# Fitting a nanobody to a helical face of a DUF1871 protein

The site on this DUF1871 domain-containing protein from Bacteroidota poses a problem of mixed chemistry. Its helices present aromatic and aliphatic side chains beside acidic and basic ones, so a binder has to cover greasy surface without stranding charged groups away from water. Every structure and outcome here is a prediction, with no measured affinity behind it.

Target sequence: MNEELIEKVKQILTEWNPLGDYASEVEDLNNYETEAIDILFYLNKKSSVERINKVMVEIVSDAFGLLDDFEDTLQYAEKIKKSLNE

Starting nanobody (VHH): QVQLVESGGGLVQAGGTLKLSCAASGSISSINSMAWYRQAPGKQRELVASILKGGFTGYADSVKGRFTISKDNAENTLYLRMNSLKPEDTAVYYCKATTYEGLVRDSYWGQGTQVTVSS

Here is the predicted structure of the unmutated complex.
């Protein structure tokens, strides 16, 4: 797993902003670095957008104890898919 | 509130195969992921393979293609099938479960099982 890919996924998760205003209250969030690394552990270049979306949502939901379904997350999974194939 | 017990370790020649097991008991419905870690002498404990509640699996680069993580939900048992073992795979292997209930997230570890791969 390379550092450039991690930085791209951190940017995508920050754009998604799953924590919203709460993000500023999380100590050491670092643009979701931990979550980006965890997500990438389950993915490869052959991962479908749907698989990426499910992994991404599950990891972020579990990391922060979020119980709500997220909306419109496929667009971020598509960006991750693009990053995996660069 | 989750208990994990590993088994299946042992001594094996390079190129050999082992299957590790991790039996989970207690409050197992709250488990959202399970993983295998290993620690070689003088090294930090490292993530080897992990499986999410949704069934998605991930592997460390050093073991991809050789190791397979799986879970038997009926028996609440996590497995690691290790093929093409190398001396570098020698370590104590630990099972980990991550749970959450409400907003509380906890980690549970087993006692470890020794895997020794001889040249």
């Amino acid at each position: 797993m390379n550092e450039e890919l991690i930085e791209k996924v951190k940017q995508i998760l920050t754009e998604w902003n799953p924590l919203g205003d709460y993000a500023s209250e999380v100590e050491d969030l670092n643009n979701y670095e931990t979550e980006a690394i965890d997500i990438l552990f389950y993915l490869n270049k052959k991962s479908s957008v749907e698989r990426i979306n499910k992994v991404m949502v599950e990891i972020v939901s579990d990391a922060f104890g979020l119980l709500d379904d997220f909306e419109d997350t496929l667009q971020y999974a598509e960006k991750i898919k693009k990053s995996l194939n660069e | 509130q989750v208990q994990l017990v590993e088994s299946g370790g042992g001594l094996v020649q390079a190129g050999g195969t082992l299957k590790l097991s991790c039996a989970a008991s207690g409050s197992i419905s709250s488990i959202n992921s399970m993983a295998w870690y290993r620690q070689a002498p003088g090294k930090q404990r490292e993530l080897v393979a992990s499986i999410l509640k949704g069934g998605f699996t991930g592997y460390a680069d050093s073991v991809k293609g050789r190791f397979t993580i799986s879970k038997d939900n009926a028996e609440n048992t996590l497995y690691l099938r290790m093929n093409s073992l190398k001396p570098e795979d020698t370590a104590v292997y630990y099972c980990k479960a991550t749970t959450y209930e409400g907003l509380v997230r906890d980690s549970y570890w087993g006692q470890g099982t020794q895997v020794t791969v001889s040249s």

Numbering runs sequentially along each chain and follows no antibody scheme. In the starting model, the nanobody's framework L47 and CDR2 S50 rest on target F41, and S50 also packs against and hydrogen-bonds to target Y42. Binder L52 lies across target Y42, E58 and I59, while binder F56 covers target R51, K54 and V55. Backbone hydrogen bonds link binder K53 to target E58 and binder T57 to target R51. N32 of CDR1 and Y100 of CDR3 meet target D62, and L103 of CDR3 reaches target G65.

All substitutions are in the nanobody. Each step is compared with the template, meaning the best design so far.

## 1. S50R/G54L/Y100E

Applied to the starting binder, S50R/G54L/Y100E is predicted to be highly detrimental to binding. The variant has no reliable modelled placement, so only the old contacts offer clues. Arginine puts a long, charged chain where a serine fits against target F41 and Y42, and leucine adds bulk beside target E58. Glutamate replaces a ring resting on target D62, inviting repulsion between two acids. Any of these could be responsible, and none is kept.

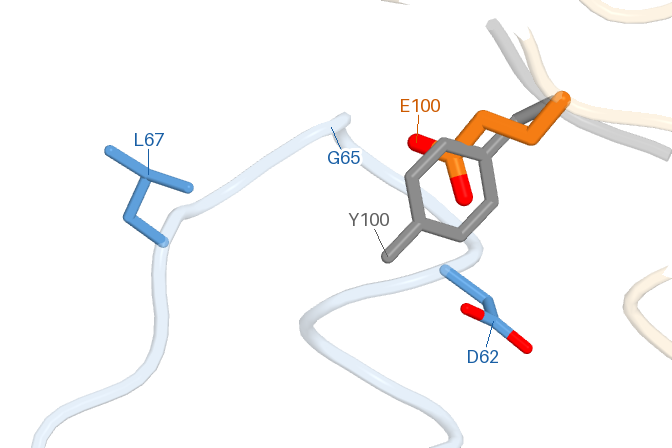
Y100E near target D62, G65 and L67, with the old side chain gray, the new one orange and target residues blue. Only one of the repeated predictions is pictured each time, with dashes for its possible hydrogen bonds; the description keeps to bonds found in a majority of the models.

## 2. S50Q/F56T/R105H

The S50Q/F56T/R105H variant's engagement with the target likely fades sharply. Again, no dependable complex emerges. Glutamine lengthens the side chain facing target F41 and Y42, while threonine offers far less surface than the ring that covered target R51, K54 and V55. R105 in CDR3 only grazed target A63, making the CDR2 substitutions the likelier causes. The starting design remains the template.

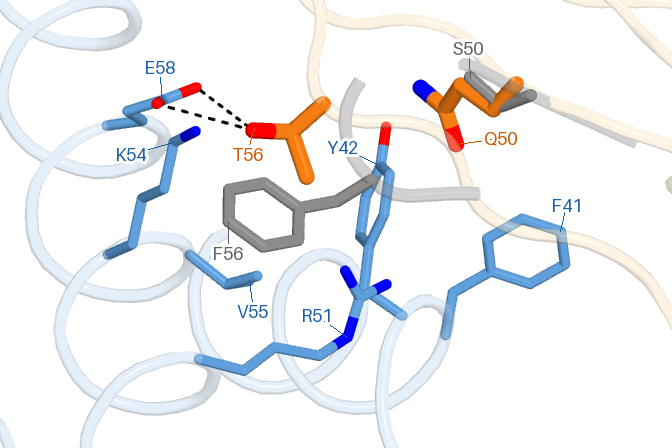
F56T and S50Q among target F41, Y42, R51, K54, V55 and E58.

## 3. G54S

Under G54S, predicted binding is better. The CDR2 glycine hardly touches target E58, whereas serine hydrogen-bonds to it through both backbone and side chain. A hydroxyl is a compact donor for a carboxylate, which plausibly explains the gain. S54 enters the template.

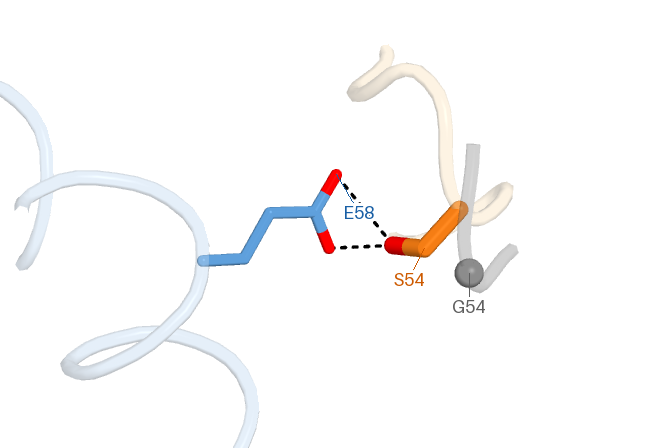
G54S beside target E58.

## 4. S54G/S107T

Applied to the new template, S54G/S107T is predicted to weaken binding. Glycine retains a backbone hydrogen bond to target E58 but cannot supply the side-chain one. Position 107 in CDR3 makes no lasting contact as either residue. Read with step 3, this points to the serine hydroxyl as the useful feature, and S54 stays.

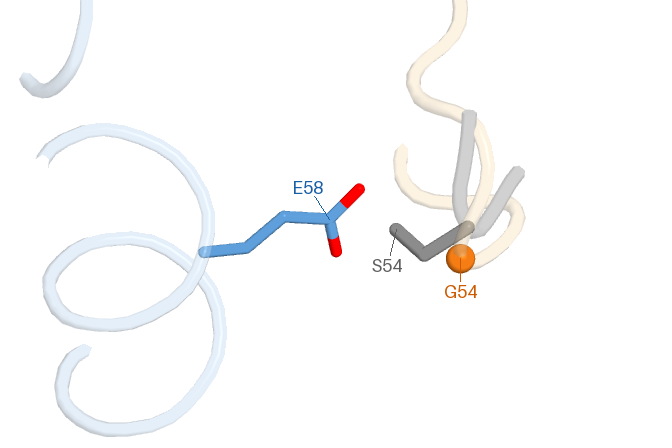
S54G beside target E58.

## 5. Y100R/G102R/R105Y

The Y100R/G102R/R105Y variant's engagement likely remains steady. Within CDR3, R100 packs on target D62 and A63 as the tyrosine did, and R102 just brushes target G65. Y105 gives up the salt bridge that R105 makes with target D38 in this template. The effects may all be small or may cancel, and the template is unchanged.

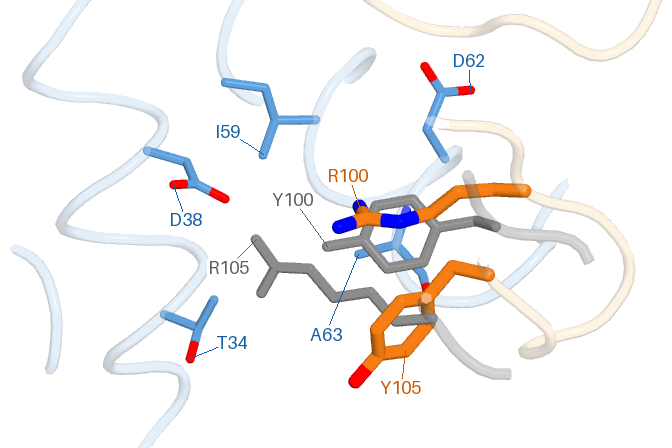
Y100R and R105Y with target T34, D38, I59, D62 and A63.

## 6. I31M/N32S

Under I31M/N32S, binding is predicted to improve. Position 31 in CDR1 has no persistent target contact before or after. Its neighbour N32 only skims target D62 in the template, whereas S32 packs against it. The shorter side chain may settle more easily beside the aspartate, although an indirect effect of methionine cannot be excluded. Both substitutions are carried forward.

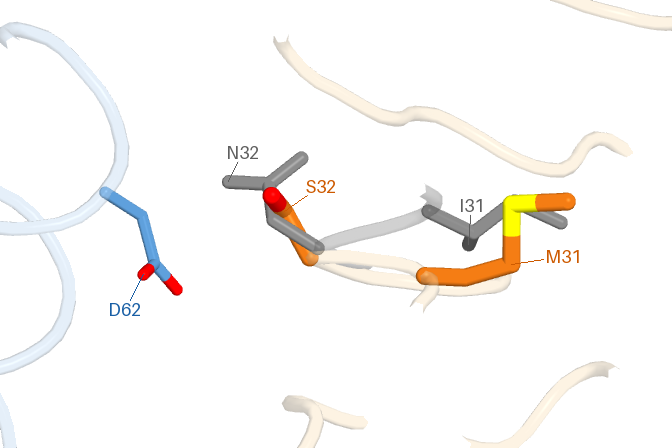
N32S and I31M near target D62.

## 7. S54H

S54H is predicted to be strongly detrimental to binding. Histidine keeps both kinds of hydrogen bond to target E58 and adds packing against it, so the contacts do not explain the loss. The ring may be awkward to accommodate in this CDR2 turn, or costly to strip of water. The template keeps serine.

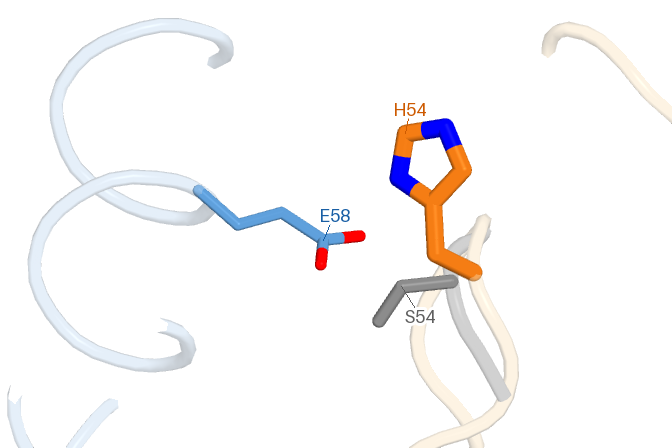
S54H beside target E58.

## 8. L52H/Y100R

The L52H/Y100R variant's hold on the target likely weakens a great deal. H52 still packs on target Y42 and I59 but leaves E58 for D62, to which it hydrogen-bonds. R100 bonds to the backbone of target D62 and lies along A63, F64 and G65.

The wider interface shifts too. Binder K53 and S54 lose their backbone hydrogen bonds to target E58, binder F56 moves from target R51 toward Y42 and E58, and binder R105 pairs with target E35. Since Y100R appears in a neutral variant in step 5, the likelier cause is a polar ring unsettling the leucine's hydrophobic seat. Neither substitution is retained.

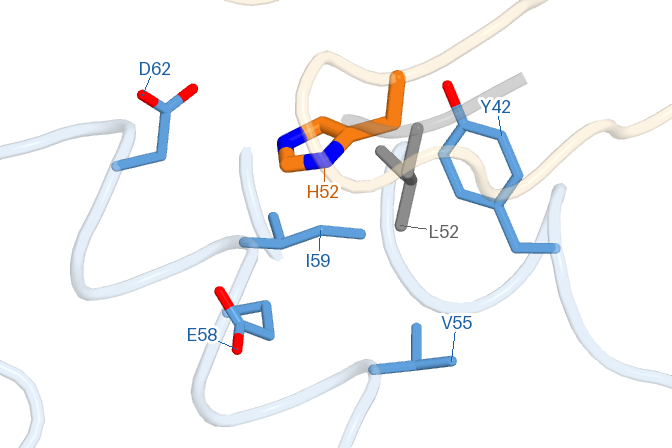
L52H among target Y42, V55, E58, I59 and D62.

## 9. S50Q/Y59W

Under S50Q/Y59W, predicted binding is much worse. Q50 reproduces the serine's packing on target F41 and Y42 and its hydrogen bond to Y42. W59 in CDR2, like the tyrosine before it, only grazes target F41, and binder Y100 gains contact with target G65. These contacts leave the decline unexplained, though S50Q also appears in step 2, which suggests crowding at position 50. The template stands.

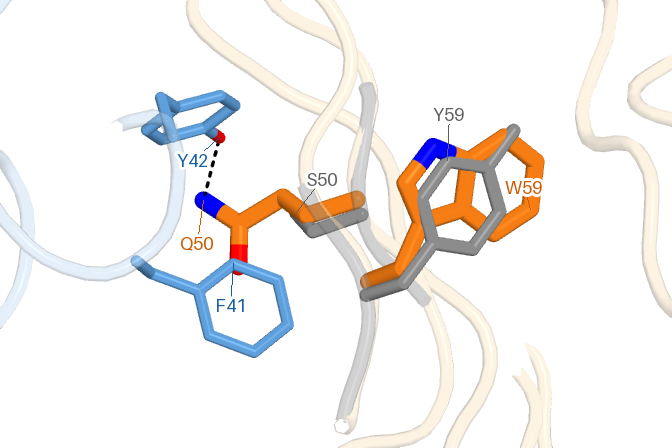
S50Q and Y59W next to target F41 and Y42.

## 10. S32N/S54F/G58D

Applied to the template, S32N/S54F/G58D is expected to harm binding severely. The model finds no trustworthy pose. Phenylalanine removes the hydroxyl that bonds to target E58, and aspartate introduces a charge where a CDR2 glycine lies close to target F41 and Y42. Asparagine at 32, facing target D62, is compatible with the starting complex and seems the least likely cause. All three are discarded.

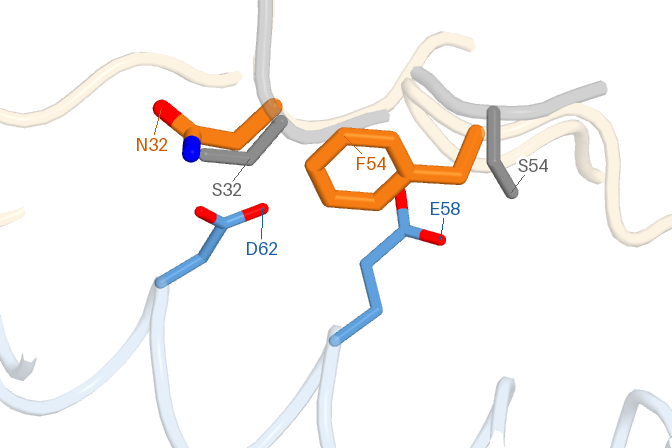
S54F and S32N near target E58 and D62, with the variant laid onto the earlier design's pose.

## 11. L52A

The L52A variant's engagement likely falls steeply. Alanine packs on target Y42 and forms a backbone hydrogen bond to it, but no longer reaches E58 or I59. As in step 8, binder F56 leaves target R51 for Y42 and E58, and here binder L103 also meets target V26. This single substitution suggests that leucine both fills the space between the target side chains and keeps the neighbouring loop in position. L52 stays.

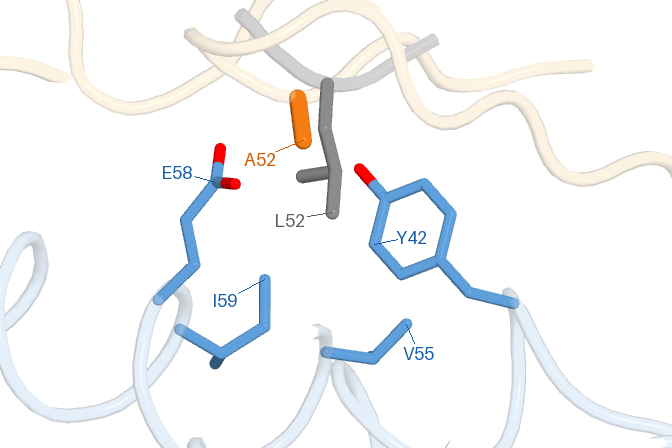
L52A among target Y42, V55, E58 and I59.

## 12. S50M

Under S50M, binding is predicted to be far worse. No convincing complex is modelled. Methionine might seem a natural partner for the rings of target F41 and Y42, but it is longer than serine and lacks the hydroxyl for bonding to Y42. Because glutamine keeps that bond in step 9 and its variant still fares badly, limited room is the more consistent inference. The template retains S50.

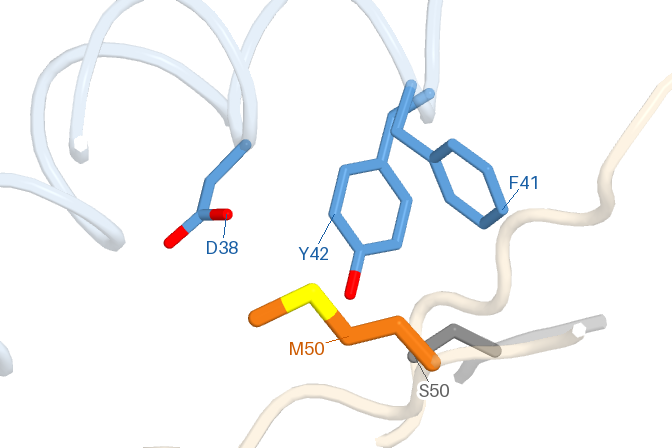
S50M near target D38, F41 and Y42.

## 13. L103G

L103G is predicted to be neutral for binding. The CDR3 leucine packs on target F64 in the template, and glycine makes no sustained contact. This peripheral packing apparently contributes little, in contrast to that of L52. With no gain, the substitution is not carried forward.

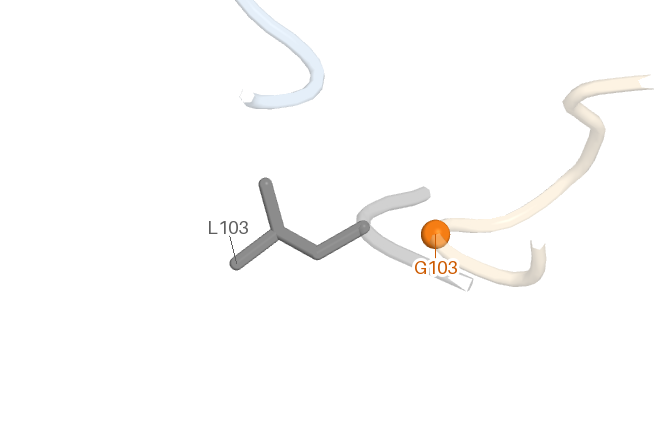
L103G, with the old binder laid onto the new pose and no target residue close enough to draw.

## 14. K53R/T57Q/Y100R

The K53R/T57Q/Y100R variant's engagement likely intensifies. In CDR2, R53 and Q57 preserve the backbone hydrogen bonds to target E58 and R51, respectively. The visible change is in CDR3. Where Y100 simply packed on target D62 and A63, R100 forms a salt bridge with D62, hydrogen-bonds to the backbone of both and packs on D62 and G65. Binder R105 also pairs with target D62, while binder L103 releases target F64.

Arginine suits a helix end that offers a carboxylate and backbone carbonyls together. Still, Y100R brings no net gain with its partners in steps 5 and 8, where it lacks this salt bridge, so the credit belongs to the combination. All three substitutions join the template.

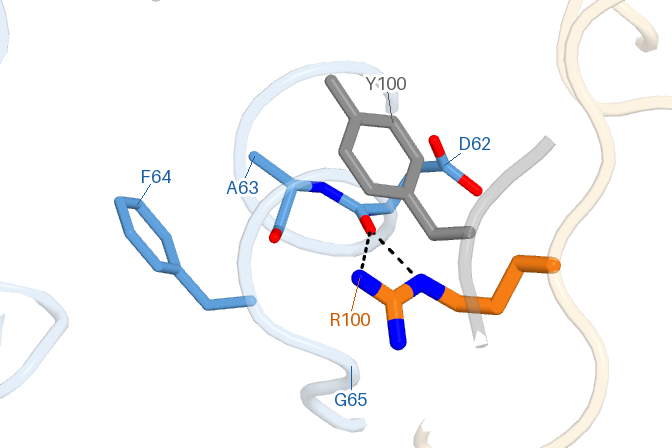
Y100R with target D62, A63, F64 and G65.

## 15. S33N/I51L

Under S33N/I51L, modelled binding is worse. Position 33 in CDR1 and position 51 in CDR2 each touch target Y42 only lightly, before and after, and binder S32 gains packing on target D62. The contacts give no clear reason, though either substitution might alter how the loops are supported. The template is unchanged.

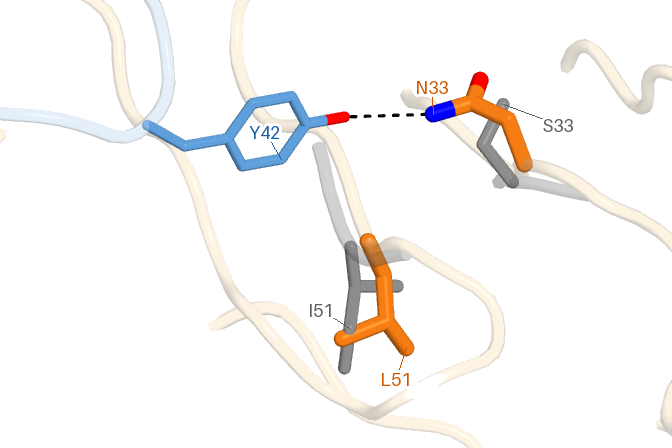
S33N and I51L near target Y42.

## 16. L52E/S54N

Applied to this template, L52E/S54N is predicted to be very damaging to binding. The variant cannot be placed with confidence. Glutamate puts a negative charge where leucine packed on target Y42, E58 and I59, close to the acids E58 and D62. Asparagine can donate hydrogen bonds but is bulkier than the serine bonded to target E58. Earlier losses at both positions make either substitution a plausible cause, and neither is kept.

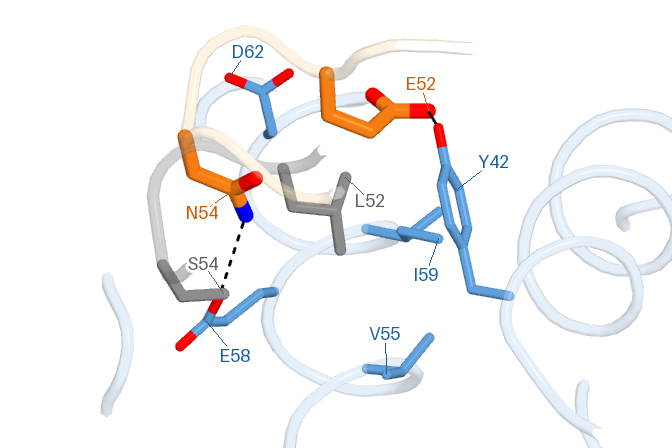
L52E and S54N among target Y42, V55, E58, I59 and D62.

## 17. S32R/S50T

The S32R/S50T variant's engagement likely drops substantially. T50 preserves the serine's contacts with target F41 and Y42, including the hydrogen bond. R32 packs on target D62 but loses the hydrogen bond that S32 makes in this template. Binder R100 and R105 both lose their salt bridges to that aspartate, binder R53 gains one, and R100 adds packing on target A63 and F64.

Another arginine may overcrowd the single carboxylate, or threonine's extra methyl may be too much at position 50. The paired change cannot separate these explanations, and both serines stay.

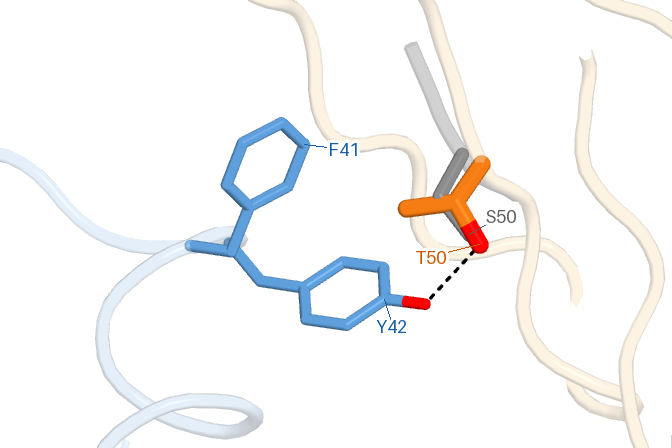
S50T against target F41 and Y42.

## 18. S32N/Q57T/R100Y

Under S32N/Q57T/R100Y, predicted binding is worse. N32 still hydrogen-bonds to target D62 and also packs on it, but T57 loses the backbone bond to target R51 and only grazes Y42. Y100 packs on target D62 and A63 without the arginine's salt bridge or backbone bonds. Binder R105 also loses its bridge to D62, and the combination is not rescued by binder R53 pairing with that aspartate or L103 returning to target F64. These three reversions support the value of the template's residues as a group, and none is adopted.

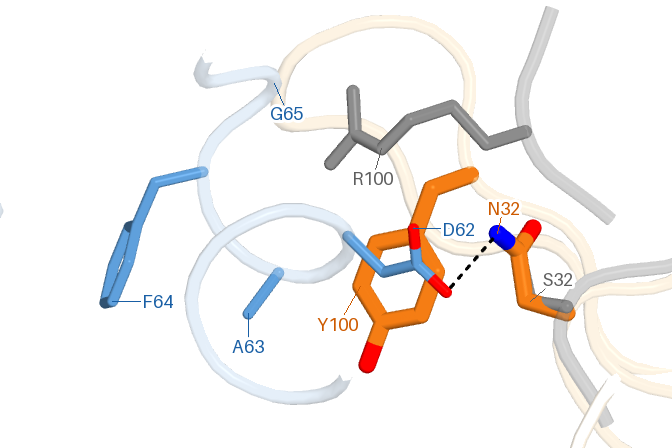
R100Y and S32N with target D62, A63, F64 and G65.

## What this target wants from a binder

The best design is the template from step 14, carrying I31M/N32S/K53R/G54S/T57Q/Y100R. It has a confidently modelled interface and is predicted to bind far better than the starting nanobody.

Final sequence: QVQLVESGGGLVQAGGTLKLSCAASGSISSMSSMAWYRQAPGKQRELVASILRSGFQGYADSVKGRFTISKDNAENTLYLRMNSLKPEDTAVYYCKATTREGLVRDSYWGQGTQVTVSS

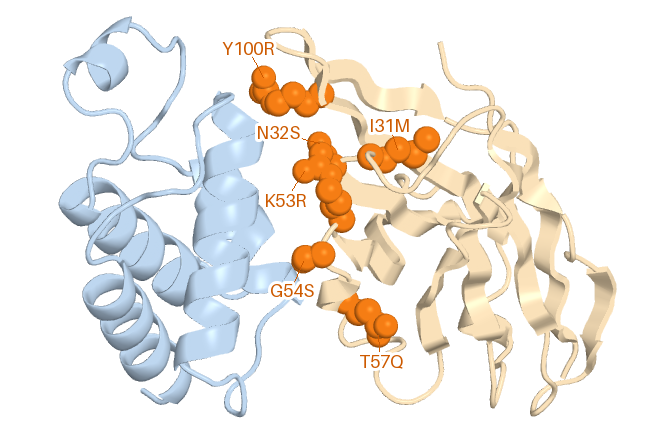
The final complex, with the target pale blue, the binder pale orange and side chains that differ from the start shown as orange spheres.

The predictions favor a closely fitted core around target F41, Y42 and I59, supplied by binder L47, S50 and L52. Position 50 appears to need a very small side chain, with serine also bonding to target Y42, and every variant that enlarges it fares far worse. Position 52 favors leucine's hydrophobic bulk over small, polar or acidic replacements. Binder F56 covers target R51, K54 and V55 and is worth preserving, although it is never changed alone.

Around that core, the predictions favor well-placed hydrogen-bond donors for the target's acids. Target E58 takes the hydroxyl of binder S54 and backbone bonds from positions 53 and 54, while the backbone of binder Q57 holds target R51. Target D62 takes binder S32 and the charges of R100 and R105, with R100 also bonding to the backbone at the helix end. Binder L103 appears dispensable.

The models argue against added bulk at 50, rings at 54 and loss of leucine at 52. Less directly, they discourage acids facing target E58 or D62 and a further arginine at 32. A variant can keep every hydrogen bond and still lose predicted affinity, so side-chain size deserves as much attention as chemical pairing.